# Mutating a nanobody against CSON010336

CSON010336 is a protein from the biting midge Culicoides sonorensis, and the sequence used here may be a single domain of it. The binding site was largely helical, with polar Q73 and E80 near hydrophobic F72, I87, I91 and L95.

Target: MPSDLEIEEIHNLLSRHRIQIGKDIEAHLLGLLVKKNVLTLDDEEFVSNGLTIDDKCNRLIEIISKNGYDKFQEFCYSIESEFTKLITDLINDGLNCSKLN

Starting nanobody: QVQLVESGGGLVQAGGSLRLSCAASGFAVSDAYIHWYRQAPGKEREWVAAIIGRSGVTHYADSVKGRFTISRDNAKNTVYLQMNSLKPEDTAVYYCNVRLILRRRGLAEYWGQGTQVTVSA

All structures and binding changes were computed, and none was confirmed by measurement. Numbering is sequential along each chain rather than by an antibody scheme. Each variant was compared with the baseline, the best design up to that point.

## R99L+I101M+G106E+L107W

In the binder's CDR3, R99 touched target I91 and L95 and hydrogen-bonded to N92, while I101 lay against F72, Q73 and C76. G106 grazed Y69, and L107 covered I91, G94 and L95. This variant gave a large loss in predicted affinity. It had no reliable pose, and no single mutation could be blamed.

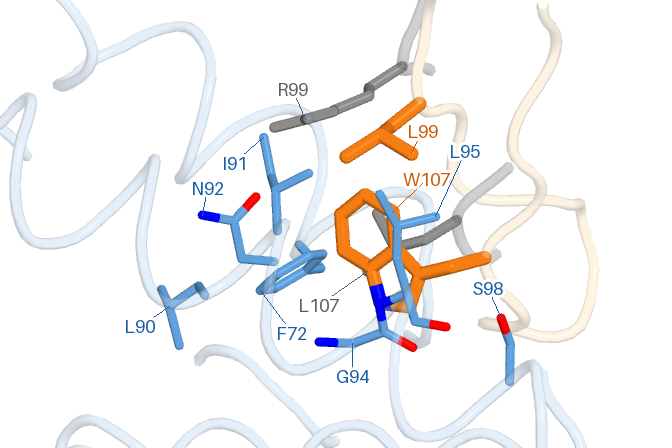
L107W and R99L overlaid on the earlier pose near target F72, I91 and L95, with old side chains gray, new ones orange and target residues blue. The close-ups each come from a single predicted structure, whose polar contacts are dashed; the text goes by what most predictions agree on, which may be fewer bonds.

## Y33F+G53S+A108G

Binder Y33, in CDR1, hydrogen-bonded to target E80 and contacted I87 and I91; G53 and A108 only brushed E80 and L95, respectively. The combination was likely very detrimental to binding. Its placement was uncertain, though losing the tyrosine hydroxyl may have contributed.

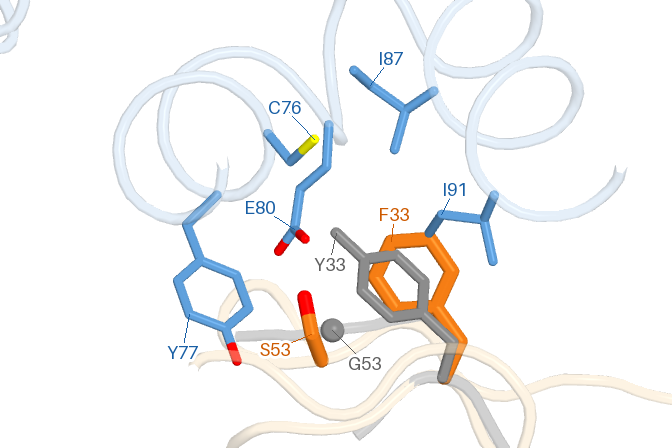
Y33F and G53S overlaid on the earlier pose near target Y77, E80 and I91.

## E109H

Binder E109, late in CDR3, rested on target L95. With histidine there, affinity was predicted to fall. No dependable pose emerged to explain why.

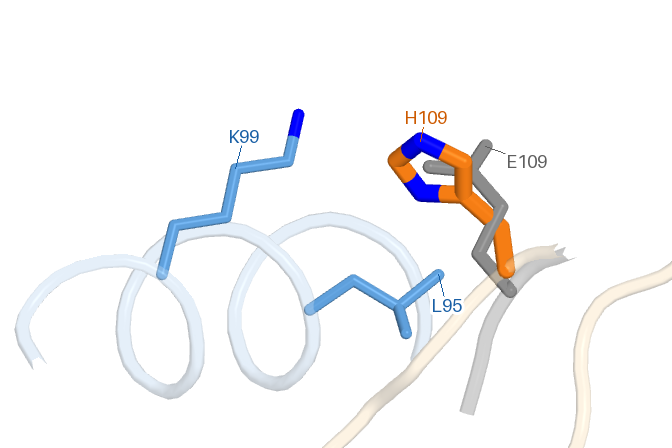
E109H overlaid on the earlier pose near target L95 and K99.

## R99F

Binder R99 reached across target I91 and L95 and bonded to N92. Phenylalanine brought a large predicted loss, with no convincing pose. The ring could not supply arginine's hydrogen bond, which perhaps mattered in this background.

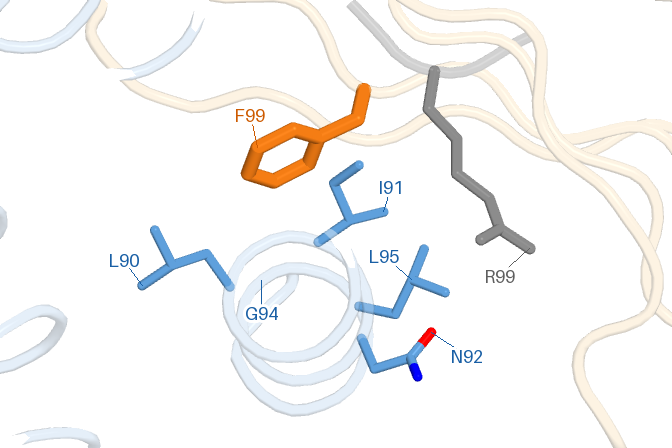
R99F near target I91, N92 and L95.

## L102K+R103T+G106K+L107W

Binder L102 and G106 skimmed target Y69, R103 touched D70 and bonded to Q73, and L107 sat on the I91 patch. Together the mutations were likely highly detrimental to binding. Without a settled pose, the cause remained open.

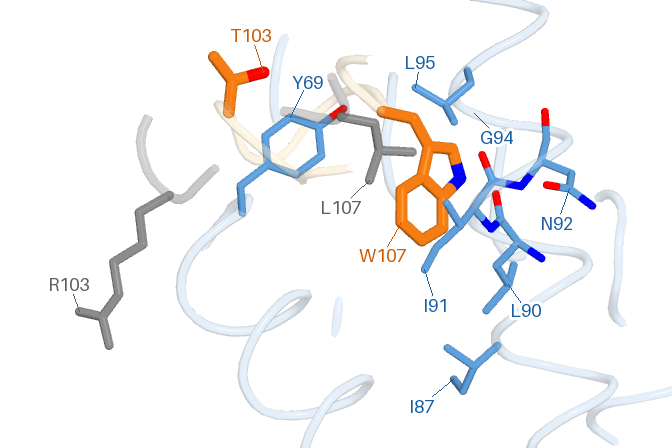
L107W and R103T overlaid on the earlier pose near target Y69, I91 and L95.

## I52A

Binder I52, in CDR2, made only glancing contact with target E80. With alanine, affinity was expected to fall sharply. The complex could not be placed reliably, and so slight a contact did not explain the loss.

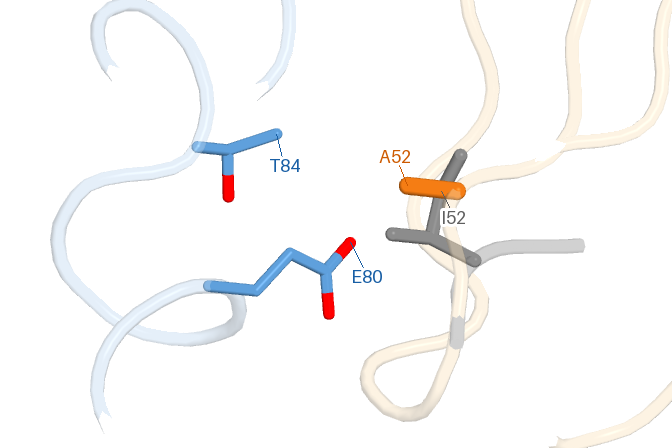
I52A near target E80 and T84.

## V57I+R99F+E109H

Binder V57, in CDR2, touched target S81; R99 engaged I91, N92 and L95; and E109 leaned on L95. This variant gained predicted affinity and became the baseline.

The pose shifted. I57 stayed on S81 and F99 on I91, while H109 kept L95 and hydrogen-bonded to the backbone of I91 and D93. Binder H35 now touched I91 and bonded to N92, and framework Y37 met L95. In exchange, I101 lost C76 and its backbone bond to Q73, and R103 left D70.

R99F and E109H had each scored as losses alone, so the mutations probably depended on one another, perhaps with H35 replacing arginine as the partner of N92. V57I was never tested separately.

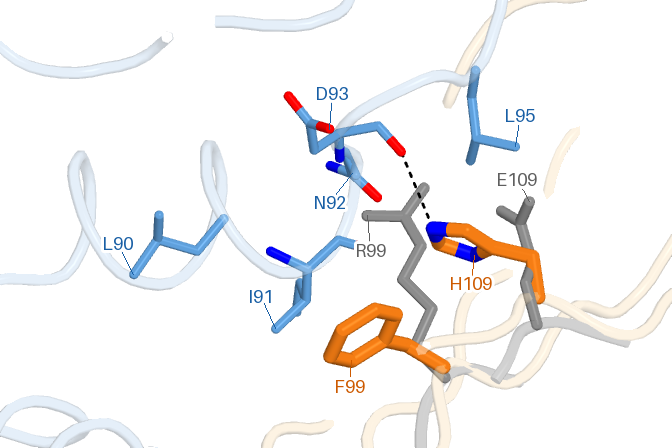
E109H and R99F near target I91, N92, D93 and L95, with the old binder overlaid on the new pose.

## L107W

Binder L107 now lay against target E9, Y69 and F72, with a backbone hydrogen bond to E9. Tryptophan was likely detrimental to binding. It reached I10 and L13 but gave up F72 and the backbone bond, and binder H35 lost its bond to N92. The bulky ring may have displaced the loop.

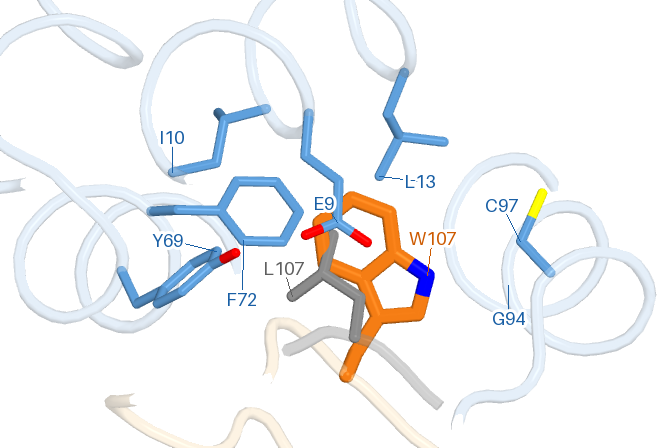
L107W near target E9, I10, L13, Y69 and F72.

## G53S+I57M+F99T+L107Q

Binder G53 grazed target E80, I57 touched S81, F99 covered I91, and L107 sat among E9, Y69 and F72. With these replaced, affinity was predicted to drop steeply. No trustworthy pose resulted, although putting polar groups against hydrophobic surfaces was a plausible cost.

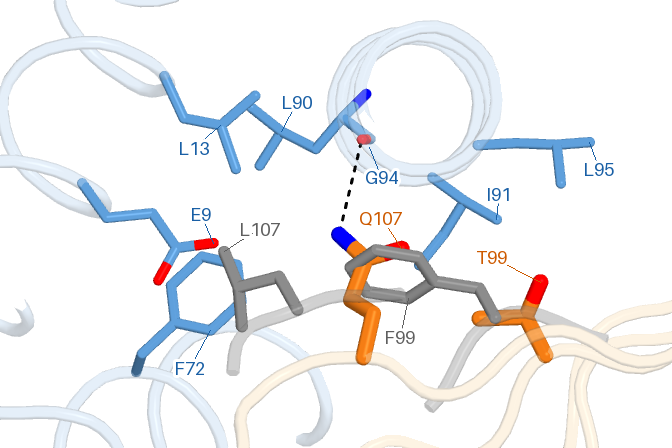
L107Q and F99T near target E9, F72 and I91.

## L102G

Binder L102 made marginal contact with target Y69. Glycine produced a predicted gain and was carried forward. Its own contact remained marginal, but binder L107 picked up I10, so the added backbone freedom may have let CDR3 settle better.

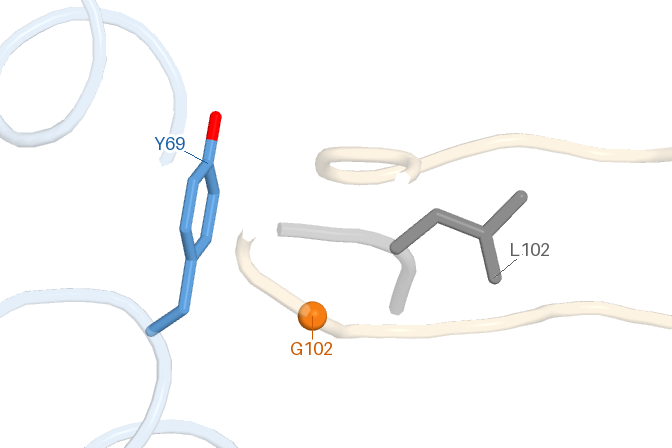
L102G near target Y69.

## R105Y

Binder R105, in CDR3, had no persistent target contact. Tyrosine was likely beneficial for binding and joined the baseline. It found no steady partner either, but binder R103 came to rest on target Y69, suggesting an indirect effect on the loop.

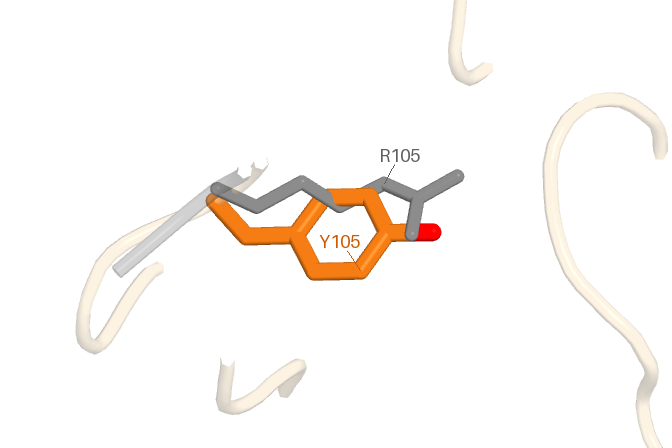
R105Y, with no target residue close enough to be drawn.

## Y33S+H35Y+G53Y+G106P

Binder Y33 bonded to target Q73 and E80 and touched Y77, I87 and I91, while H35 engaged I91 and N92. G53 lay at the edge of E80, and G106 near E9 and Y69. With these mutations, affinity was expected to fall a long way. The pose was unresolved; either changing the CDR1 contacts or replacing the flexible glycines could have been responsible.

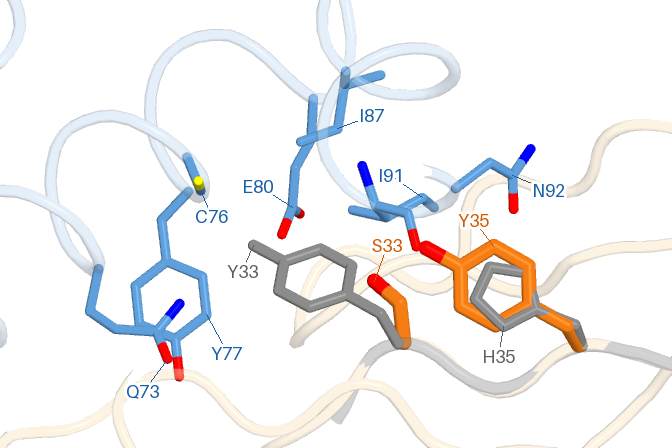
Y33S and H35Y overlaid on the earlier pose near target Q73, E80, I91 and N92.

## L107A

Binder L107 contacted target E9, I10, L13, Y69 and F72. Alanine left predicted affinity about level, and leucine was retained. The side-chain packing disappeared but the backbone bond to E9 survived, suggesting that the packing added little.

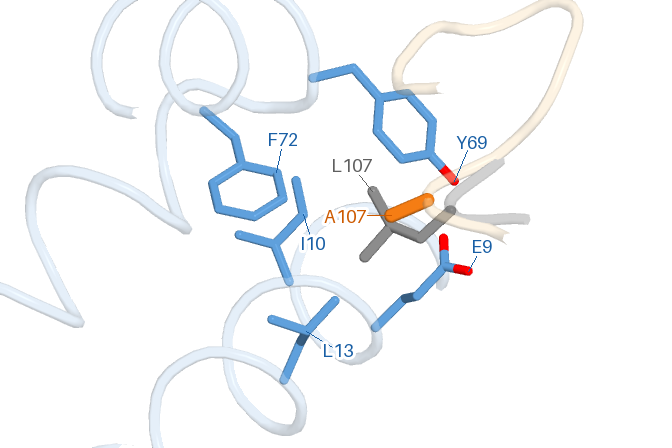
L107A near target E9, I10, L13, Y69 and F72.

## L107F

The same leucine, against that same patch, was next replaced by phenylalanine. This was likely strongly detrimental to binding. The ring kept most contacts but lost I10 and the backbone bond to E9, and binder R103 left Y69. Like tryptophan, it may have been too large for the backbone to stay in place.

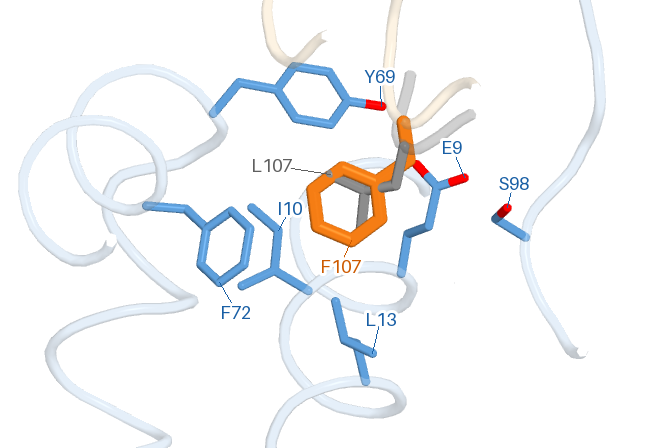
L107F near target E9, L13, Y69 and F72.

## I57K

Binder I57 rested on target S81. With lysine, affinity was predicted to hold steady, and the baseline stood. K57 kept the contact and added a hydrogen bond to the S81 backbone, perhaps offset by the cost of ordering a flexible, charged side chain.

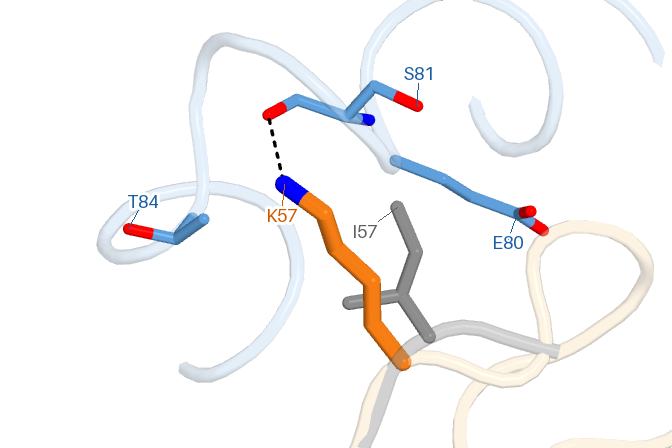
I57K near target E80, S81 and T84.

## Y33I+R54V+S55R+G102Q

Binder Y33, R54 and S55 all hydrogen-bonded to target E80, R54 through its backbone. R54 also lay on Y77, and G102 brushed Y69. The variant showed a large predicted loss and no credible pose. Disturbing the donors around the E80 carboxylate was one possible cause.

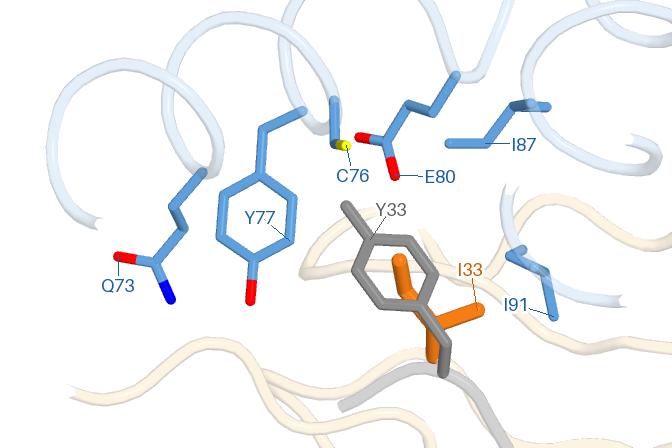
Y33I near target Q73, Y77, E80 and I91.

## A32G+I34T+I52A+Y105W

Binder A32 and I34 in CDR1, like Y105, had no lasting target contact, while I52 now pressed on E80. The set was likely beneficial for binding and became the baseline.

G32 and T34 made no steady contact, A52 eased away from E80, and W105 just reached K99. Framework W47 and W111 gained target N92 and L100, respectively, and I57 gained E80. Y33 left Y77, and R54 and S55 lost their backbone bonds to E80. The binder may have reseated toward its framework face, but no mutation could be credited individually. Given its earlier result alone, I52A apparently depended on context.

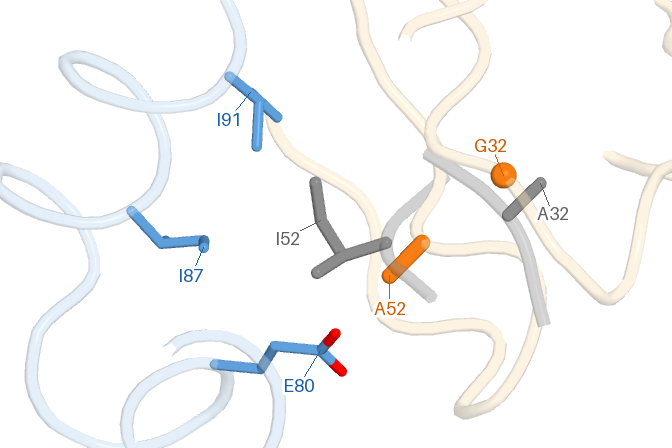
I52A and A32G near target E80, I87 and I91.

## D31W+G106V+L107Y+H109I

Binder D31 had no steady partner, G106 skirted target E9 and Y69, and L107 held the E9 patch. H109 bonded to the I91 backbone, touched N92, G94, L95 and S98, and paired backbone to backbone with K99. With these changes, affinity was predicted to fall heavily. No firm pose was found, though another aromatic at 107 and the loss of the imidazole were both suspects.

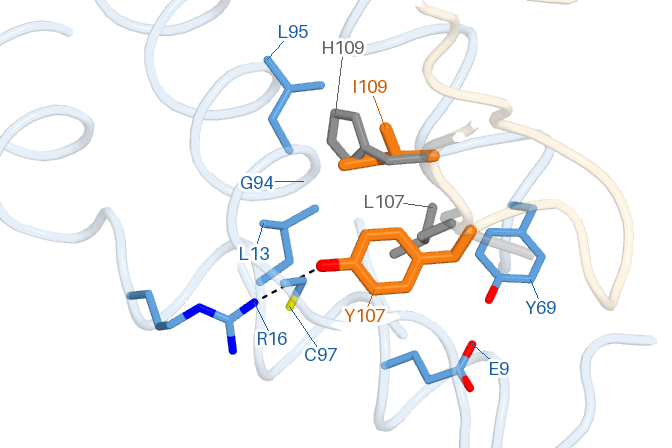
L107Y and H109I near target E9, L13, Y69 and L95.

## Y33R+A52S+S55F+F99M

Binder Y33 and S55 bonded to target E80, which A52 barely reached, and Y33 and F99 both covered I91. The result was a large loss in predicted affinity.

R33 formed a salt bridge with E80, S52 bonded to it, F55 met Y77, and R33 and M99 kept I91. Binder H59 bonded to the E80 backbone but left T88, and I101 gained Y69. However, H35 lost its bonds to N92 and the I91 backbone, which the new contacts seemingly could not offset.

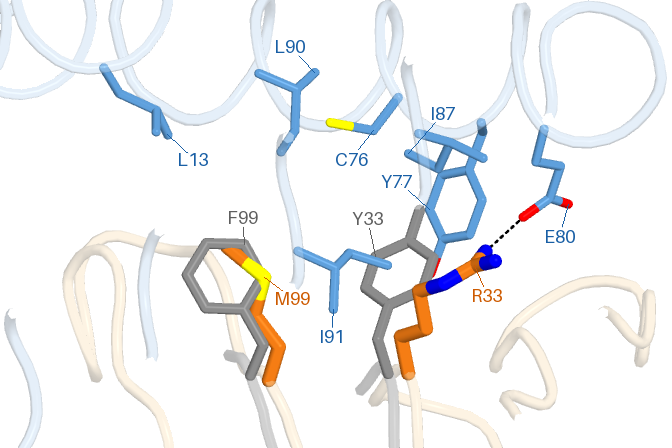
Y33R and F99M near target E80, I87 and I91.

## The final design

The best design carried A32G+I34T+I52A+V57I+R99F+L102G+R105W+E109H. Its predicted binding was far better than that of the start, and its interface was modelled with confidence.

Final nanobody: QVQLVESGGGLVQAGGSLRLSCAASGFAVSDGYTHWYRQAPGKEREWVAAIAGRSGITHYADSVKGRFTISRDNAKNTVYLQMNSLKPEDTAVYYCNVFLIGRRWGLAHYWGQGTQVTVSA

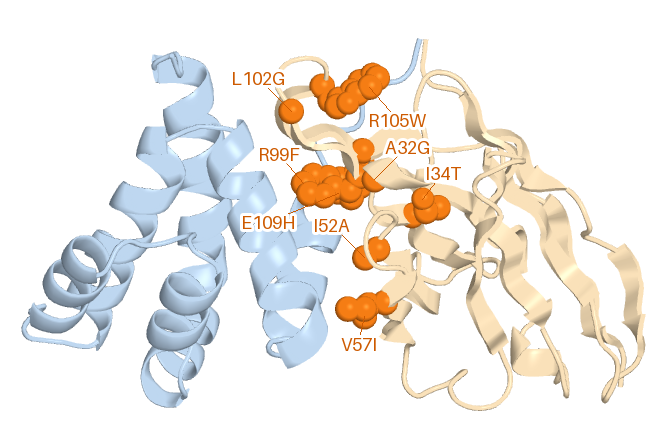
The final complex, with the target pale blue, the binder pale orange and side chains that differ from the start as orange spheres.

## What the target wants from a binder

The predictions favored an interface centred on target I91, N92 and L95. Binder Y33 and F99 covered I91 with aromatic rings, H35 and H109 hydrogen-bonded to its backbone, and H35 and Y37 bonded to N92. Framework W47 and W111 extended the surface to T88 and L100. F99 and H109 were favored only when introduced together, alongside I57.

Target E80 was met by the hydroxyls of binder Y33 and S55, and every variant replacing Y33 fared much worse, though always with other mutations. Position 57 accepted isoleucine or lysine. In CDR3, the predictions preferred glycine at 102, an aromatic at 105, and leucine or alanine at 107, which preserved the backbone bond to target E9.

They argued against aromatics at 107 and against changes that cost H35 its bond to N92, even when new contacts appeared elsewhere.